# Tuning a helical minibinder against a zinc ribbon protein

The target, a C4-type zinc ribbon domain-containing protein from Eubacteriales: MNEYILQFQQLDLKLRKIEQELGATEERRRSKQLHQYLKESEEKLKQLEEHAEQLSLRLDKLKDSYAENKELIAEYAAAVDKSIDLDELNYLNKKFNDLSKTVSLLDRDMAALLKDMEDTSAQFEEYRQKLPKAKKQYSEAKSSFDEVRKSREPEIIEIRKKMAQAEKKISPELLEKYRKLKSQGVYPPFVSLSGENQCGGCRVDMPMSLVSKLSDKGYIECENCHRIIYKSE

The starting binder, 87 residues long: MKKKLLVLRIESFLHFYRWIKRIREALMELAKLIEGYKKKPPKGDPPSSKAIRKLKEKIKKILEKILKLYDEIDKDDEKYKEKLEKM

Co-folded model of the target and the binder:
């Protein structure tokens, strides 16, 4: 087994541990929480802006409906002047009742629109009051985490330098296998035997015929998890 | 800026809504007038020219009130448009 791939994996494990430690810090959690809040707030503000445009269209539609009624009222007023008997006035009264029904049917839409406008305005005010403070808190939280991260940065740089040096001595074939298994969540990809015949990763027993091939080939593939199993000694 | 536009729209809507409620009340008054006339028609069959003229005058007065309320809506809408252009 190429010792440089195992060295690369040990360094990568150390990086993973440092990343896990940084991710577990209170500074990181605070920074991520504020970032997510700001992102969600920006999306919500965009939705509020689009909603306000729809409220404007709804109001315009209601105004158009009432403008049509104005024209009909003027027409029917002229028709009243020309009426000569009760039958003609009764006909026009049916038209006035139809207009009254139209206005009454829109009343519920008017009340709902007003409430929606007021609710929308209140939501804009809430975000306008909270967002500047949250942006300042996020900047401070990010700066605090950057300080924590910088305290580990020399260690990270040294590990990455050593990994780059080891990588140059690793066959592209082995490195591809490492990256593929890591991307699939199979980590660490390279393990030794546990006991006489168990995969060091998943602990599943392997046939002794497969284990015997380890001496000939230097490594074998676990039939269950597909990790590469190497001889530890 | 988006909040100031919405506040202006709410103010415009409140004026519009107030006028519309008064128009609705006037239409209901008109309906009561004509229904009352149908239940207790003026004496005579057919009704006299004077009785018809009085009913027409009452109907016309209510319709003129409604048209004046629409004029107020138009005035408020022009003020709203002027305020909107200044933003």

The site lies along two long target helices, roughly Glu49 to Asp81 and Leu86 to Phe124, where a strip of hydrophobic side chains runs between charged edges. The binder lays two helices against it. Every structure and outcome here comes from prediction, and nothing has been measured. Each variant is compared with the reference, the best design so far.

## L63M and D77S

In the binder's second helix, Leu63 rests on target Ile73, Ala77 and Phe96, while Asp77 pairs with target Lys63. With both replaced, predicted binding is weaker, and the starting design remains the reference. The methionine keeps leucine's partners and adds target Tyr76, but the serine finds none. The lost salt bridge or the more flexible methionine could be responsible.

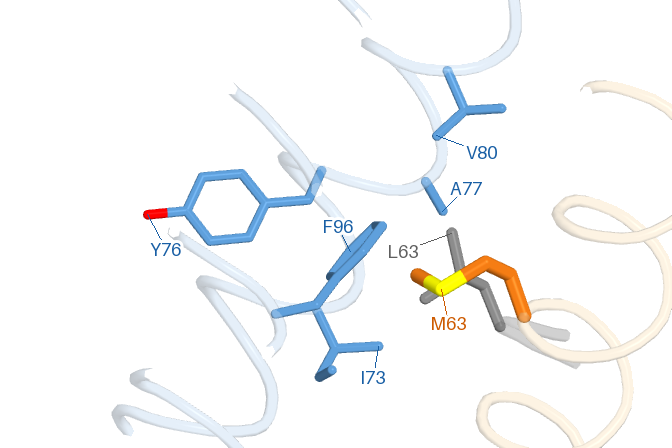
L63M beside target Ile73, Tyr76, Ala77 and Phe96, with the old side chain gray, the new one orange and target residues blue. Here and below, any dashes link polar atoms that lie close in one sampled model; the text follows the consensus of the predictions, so the two can differ.

## R24F and L30H

On the first helix, binder Arg24 touches target Val103, hydrogen-bonds to Ser104 and pairs with Asp107; binder Leu30 meets target Phe96. The modelled interface holds about level, and neither replacement is kept. The phenylalanine touches only target Ser104, while the histidine retains Phe96 and hydrogen-bonds to Tyr76, so gains may offset losses.

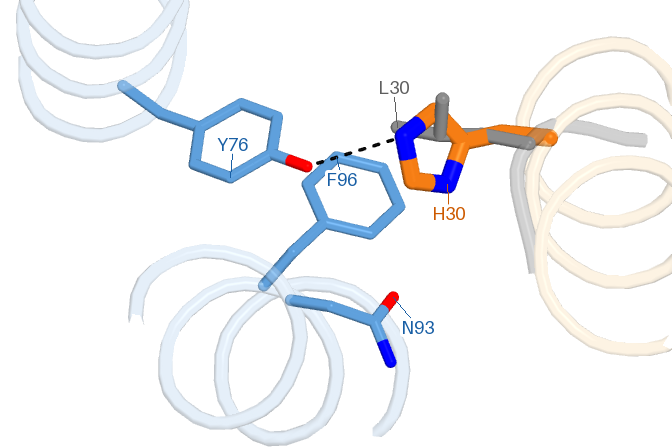
L30H with target Tyr76, Asn93 and Phe96.

## L55F, L63R and Y70D

These second-helix positions contact, respectively, target Leu89; Ile73, Ala77 and Phe96; and Tyr66, Asn69 and Lys70. The variant is predicted to bind far more weakly and is dropped. Its placement is too uncertain to read contacts from, though putting charges where leucine and tyrosine packed is plausibly costly.

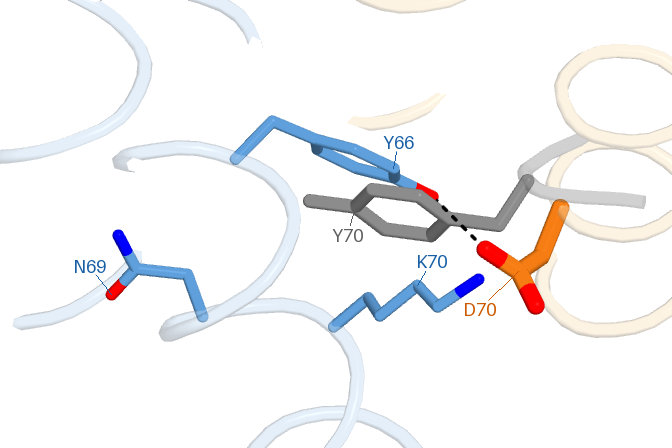
Y70D with target Tyr66, Asn69 and Lys70.

## K3A and L55H

Binder Lys3 forms a salt bridge with target Glu125, and binder Leu55 leans on target Leu89. The modelled interface improves, making this the new reference. The alanine sits against target Phe124, the histidine keeps Leu89, and binder Lys2 gains a salt bridge to target Glu53. A shorter side chain may let the first helix settle closer, although either replacement could account for the gain.

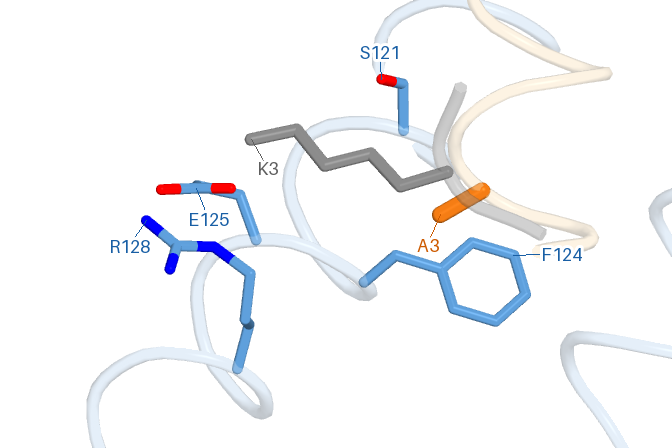
K3A with target Ser121, Phe124, Glu125 and Arg128.

## I10F and S12E

In the first helix, Ile10 touches target Met117 and Ser12 hydrogen-bonds to target Lys63. The pair is predicted to boost binding, and both are carried forward. The phenylalanine spreads over target Leu114, Met117 and Glu118, while the glutamate contacts Leu59 and forms a salt bridge with Lys63. Broader packing and a complementary charge probably help, in unknown shares.

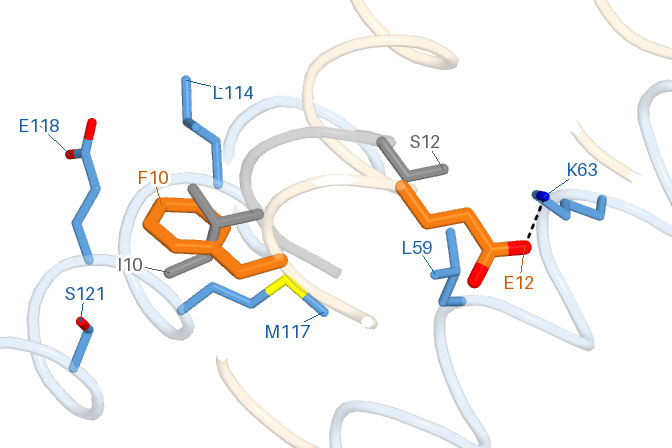
I10F and S12E with target Leu59, Lys63, Leu114, Met117 and Glu118.

## F13H, L27V and L30F

Binder Phe13 nestles among target Leu59, Met110, Leu113, Leu114 and Met117. Binder Leu27 touches target Phe96 and Val103, and binder Leu30 also meets Phe96. Here the modelled interface deteriorates sharply, so the reference stands. The histidine keeps the same neighbours and hydrogen-bonds to the target backbone; the valine trades target Val103 for Ser100, and the phenylalanine adds Tyr76. Burying a polar ring may cost more than its hydrogen bonds repay, but the other replacements could contribute.

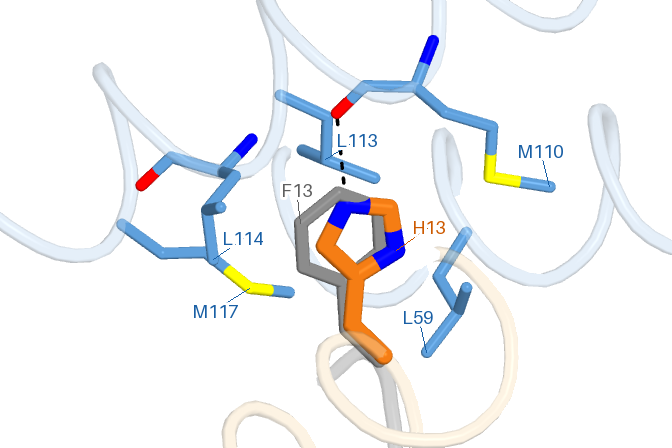
F13H amid target Leu59, Met110, Leu113, Leu114 and Met117.

## R9N and F16H

Binder Arg9 hydrogen-bonds to target Ser56, touches Leu59 and pairs with Asp60. Binder Phe16 covers target Leu62, Lys63, Tyr66 and Met110. Replacing both is predicted to diminish binding, and neither is retained. The asparagine makes no lasting contact and the histidine reaches only target Leu59, suggesting that this stretch needs more reach or hydrophobic surface than they supply.

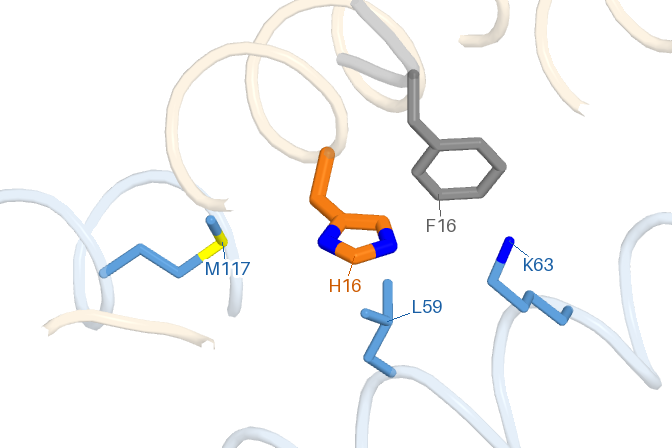
F16H with target Leu59, Lys63 and Met117, the old binder overlaid on the new pose.

## A3S and D71G

Binder Ala3 touches target Phe124, and binder Asp71 pairs with target Lys70. Predicted binding is essentially unchanged, as is the reference. Serine keeps alanine's contact, while glycine gives up the salt bridge, which therefore looks dispensable.

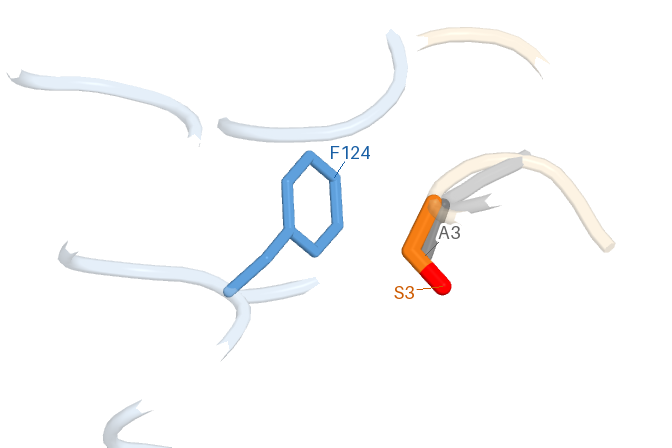
A3S beside target Phe124.

## L6F, L67F and Y70F

On the first helix, Leu6 contacts target Ala52, Thr120, Ser121 and Phe124. On the second, Leu67 meets target Ile73 and Ala74, while Tyr70 lies against target Tyr66 and Lys70, hydrogen-bonding to the former's backbone. This variant is predicted to bind more tightly and becomes the reference. Binder Phe6 adds target Met117, binder Phe67 shifts onto target Ala74 and Ala77, and binder Phe70 exchanges the hydrogen bond for contact with target Ile73. Together the rings probably cover the hydrophobic strip more fully.

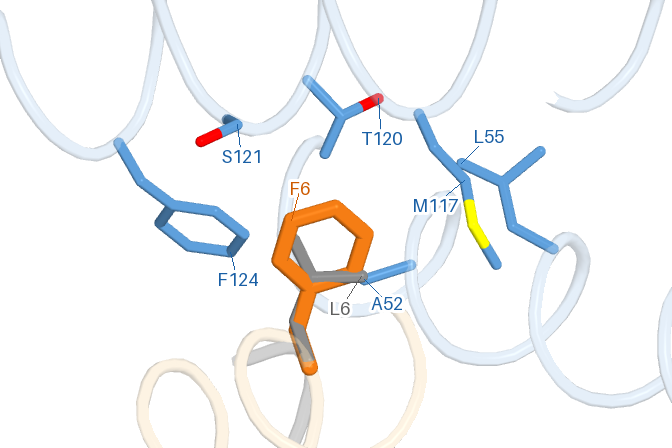
L6F with target Ala52, Met117, Thr120, Ser121 and Phe124.

## F13A, L30I and I52L

Binder Phe13 occupies the patch around target Met110 and Met117, Leu30 touches target Phe96, and Ile52 grazes target Leu86. The modelled interface neither improves nor deteriorates appreciably, and the variant is set aside. The alanine retains only target Leu59 and Met117, the isoleucine keeps Phe96, and the leucine meets Ile84. New contacts from binder Met1 may compensate, or polarity may matter more than size at position 13.

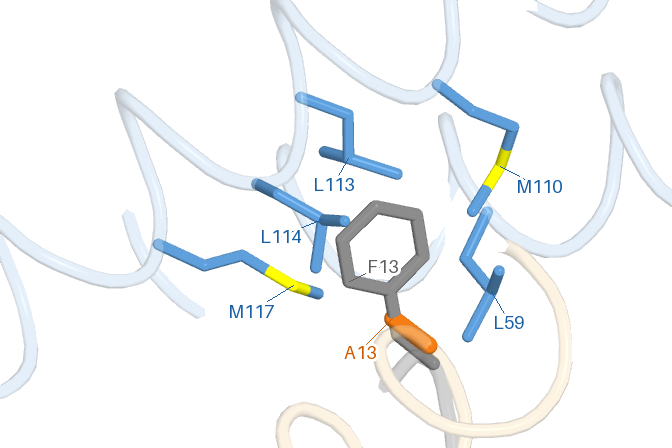
F13A with target Leu59, Met110, Leu113, Leu114 and Met117.

## L27I and K38Q

Binder Leu27 lies on target Ser100 and Val103, whereas binder Lys38 has no regular partner. Predicted binding stays about the same, so neither replacement is adopted. Isoleucine preserves both contacts and glutamine merely brushes target Asn90 and Asn93, consistent with a conservative exchange.

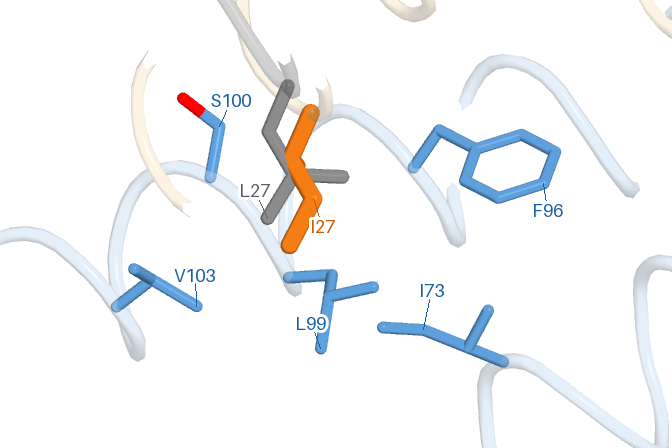
L27I with target Phe96, Leu99, Ser100 and Val103.

## Y17H and K38Q

Binder Tyr17 covers target Met110, Ala111 and Leu114; binder Lys38 is free of the target. The variant is predicted to bind about as well as the reference, which stays. The histidine loses target Ala111 but hydrogen-bonds to Asp107, perhaps an even trade, and the glutamine remains unengaged.

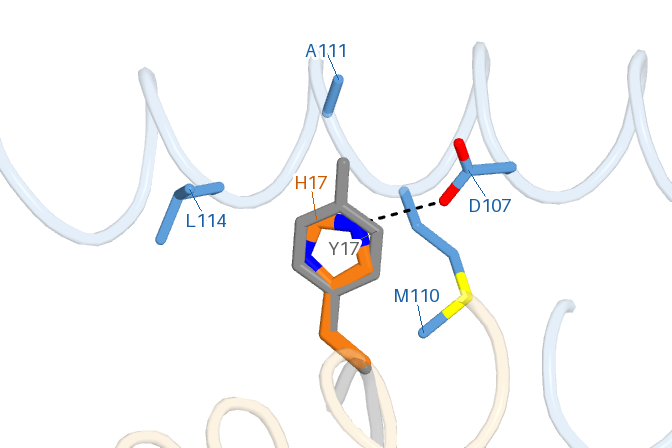
Y17H with target Asp107, Met110, Ala111 and Leu114.

## F13A, Y17K and L30I

Binder Phe13 and Tyr17 share target Met110 and Leu114, and binder Leu30 meets target Phe96. The replacements leave predicted binding roughly level and are not kept. The alanine again sheds contacts and the isoleucine holds Phe96. The lysine preserves tyrosine's partners and pairs with target Asp107, suggesting that position 17 accommodates both packing and charge.

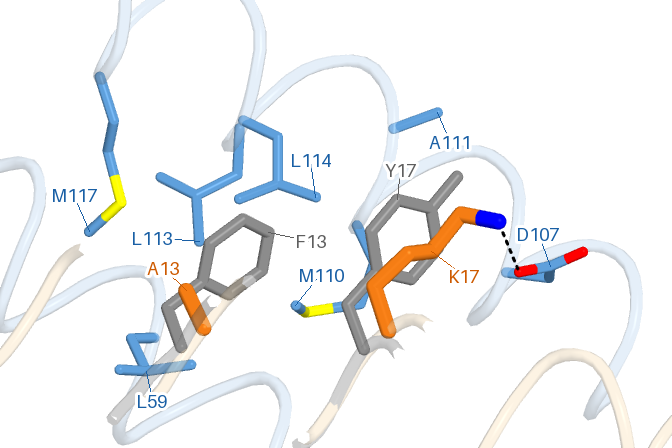
F13A and Y17K with target Leu59, Asp107, Met110, Leu114 and Met117.

## L14M and I59F

Binder Leu14 skims target Leu114, and binder Ile59 rests on target Val80. There is no clear change in predicted binding, and the reference holds. Methionine engages target Leu114 more fully and phenylalanine adds Phe96; why this brings no gain is unclear from the contacts.

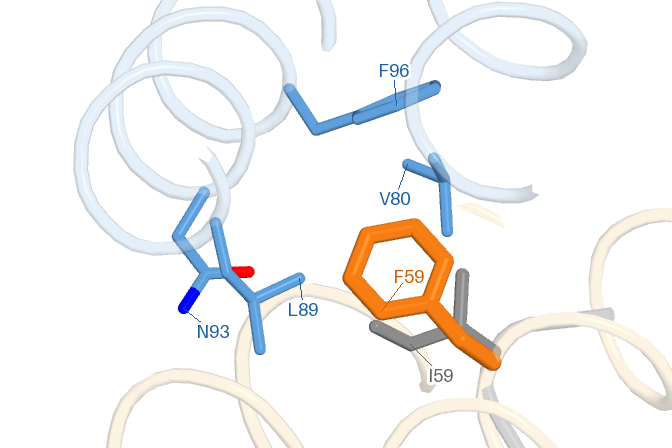
I59F with target Val80, Leu89, Asn93 and Phe96.

## A31I and G36R

Binder Ala31 only just reaches target Asn97, and binder Gly36 has no consistent contact. The modelled interface is about as good as before, so both are left behind. Isoleucine meets target Phe96 and Asn97, while arginine finds no partner. Binder His55 loses target Leu89, possibly cancelling any benefit.

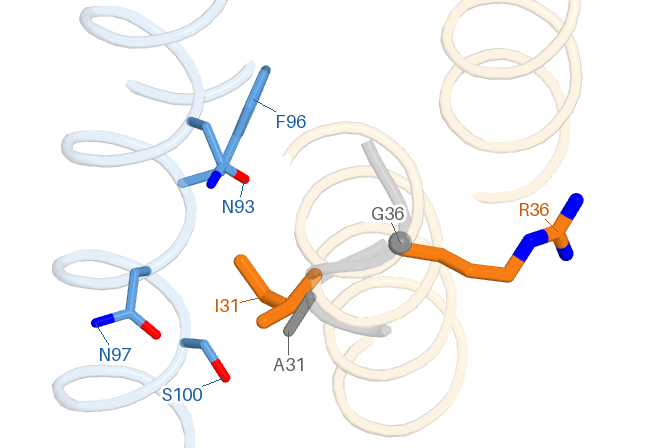
A31I and G36R with target Asn93, Phe96, Asn97 and Ser100.

## K2R, Y17K and I23V

Binder Lys2 touches target Glu49 and pairs with Glu53, binder Tyr17 covers target Met110, Ala111 and Leu114, and binder Ile23 grazes target Tyr66. Predicted binding hardly moves, and the reference is retained. The arginine loses the salt bridge, the lysine touches only target Met110, and the valine falls out of contact. Fresh contacts from binder Met1 may make up the difference.

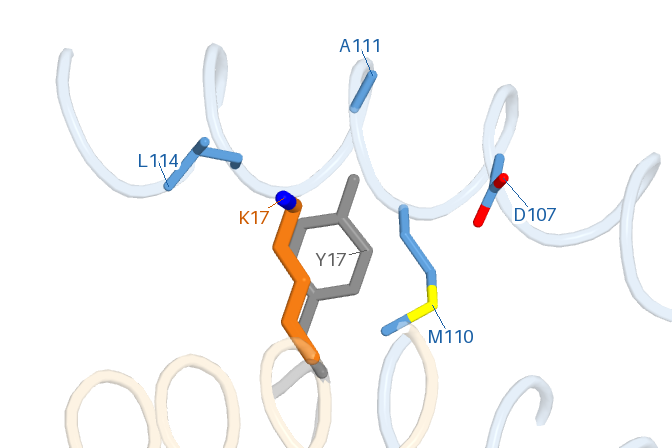
Y17K with target Asp107, Met110, Ala111 and Leu114.

## F16V, R24Y and I66L

Binder Phe16 spans target Leu62, Lys63, Tyr66 and Met110; binder Arg24 meets target Val103 and Asp107; binder Ile66 touches target Ile73. Predicted binding is weaker, and the variant is discarded. Valine retains only target Met110, tyrosine adds Ser104, and leucine nearly loses Ile73. Since an aromatic at position 24 was tolerated earlier, the lost ring at 16 is the leading suspect, though it is never tested alone.

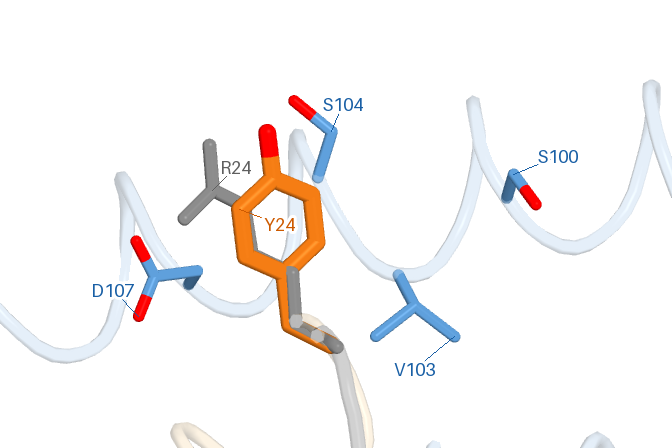
R24Y with target Ser100, Val103, Ser104 and Asp107.

## The resulting design

The best design carries K3A, L6F, I10F, S12E, L55H, L67F and Y70F. Its predicted binding is far stronger than that of the starting binder, with a confidently modelled interface.

Its sequence: MKAKLFVLRFEEFLHFYRWIKRIREALMELAKLIEGYKKKPPKGDPPSSKAIRKHKEKIKKILEKIFKLFDEIDKDDEKYKEKLEKM

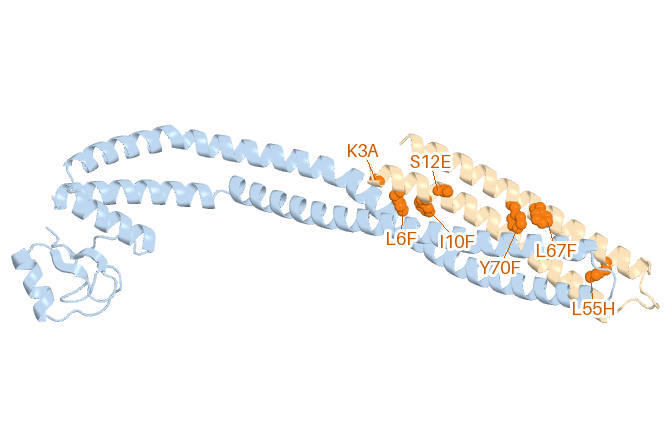
The whole complex, target pale blue and binder pale orange, with side chains that differ from the start as orange spheres.

## What this target wants

The predictions favor broad hydrophobic coverage. On the first helix, that means phenylalanines at binder positions 6 and 10 around target Met117, and at 16 against target Tyr66 and Met110. Position 13 seems to prefer a nonpolar residue, though alanine can serve. On the second helix, Leu63, Phe67 and Phe70 cover the target surface from Tyr66 to Ala77 and across to Phe96.

At the edges, the favored design matches charges: binder Arg9 with target Asp60, and binder Glu12 and Asp77 with target Lys63. A small residue suits binder position 3, histidine fits at 55, and 17, 30 and 38 accept some variety.

The choices to avoid, all inferred from combined replacements, are a polar ring at binder position 13, smaller side chains at 9 and 16, and charges at 63 and 70. Extra contacts alone do not ensure stronger predicted binding.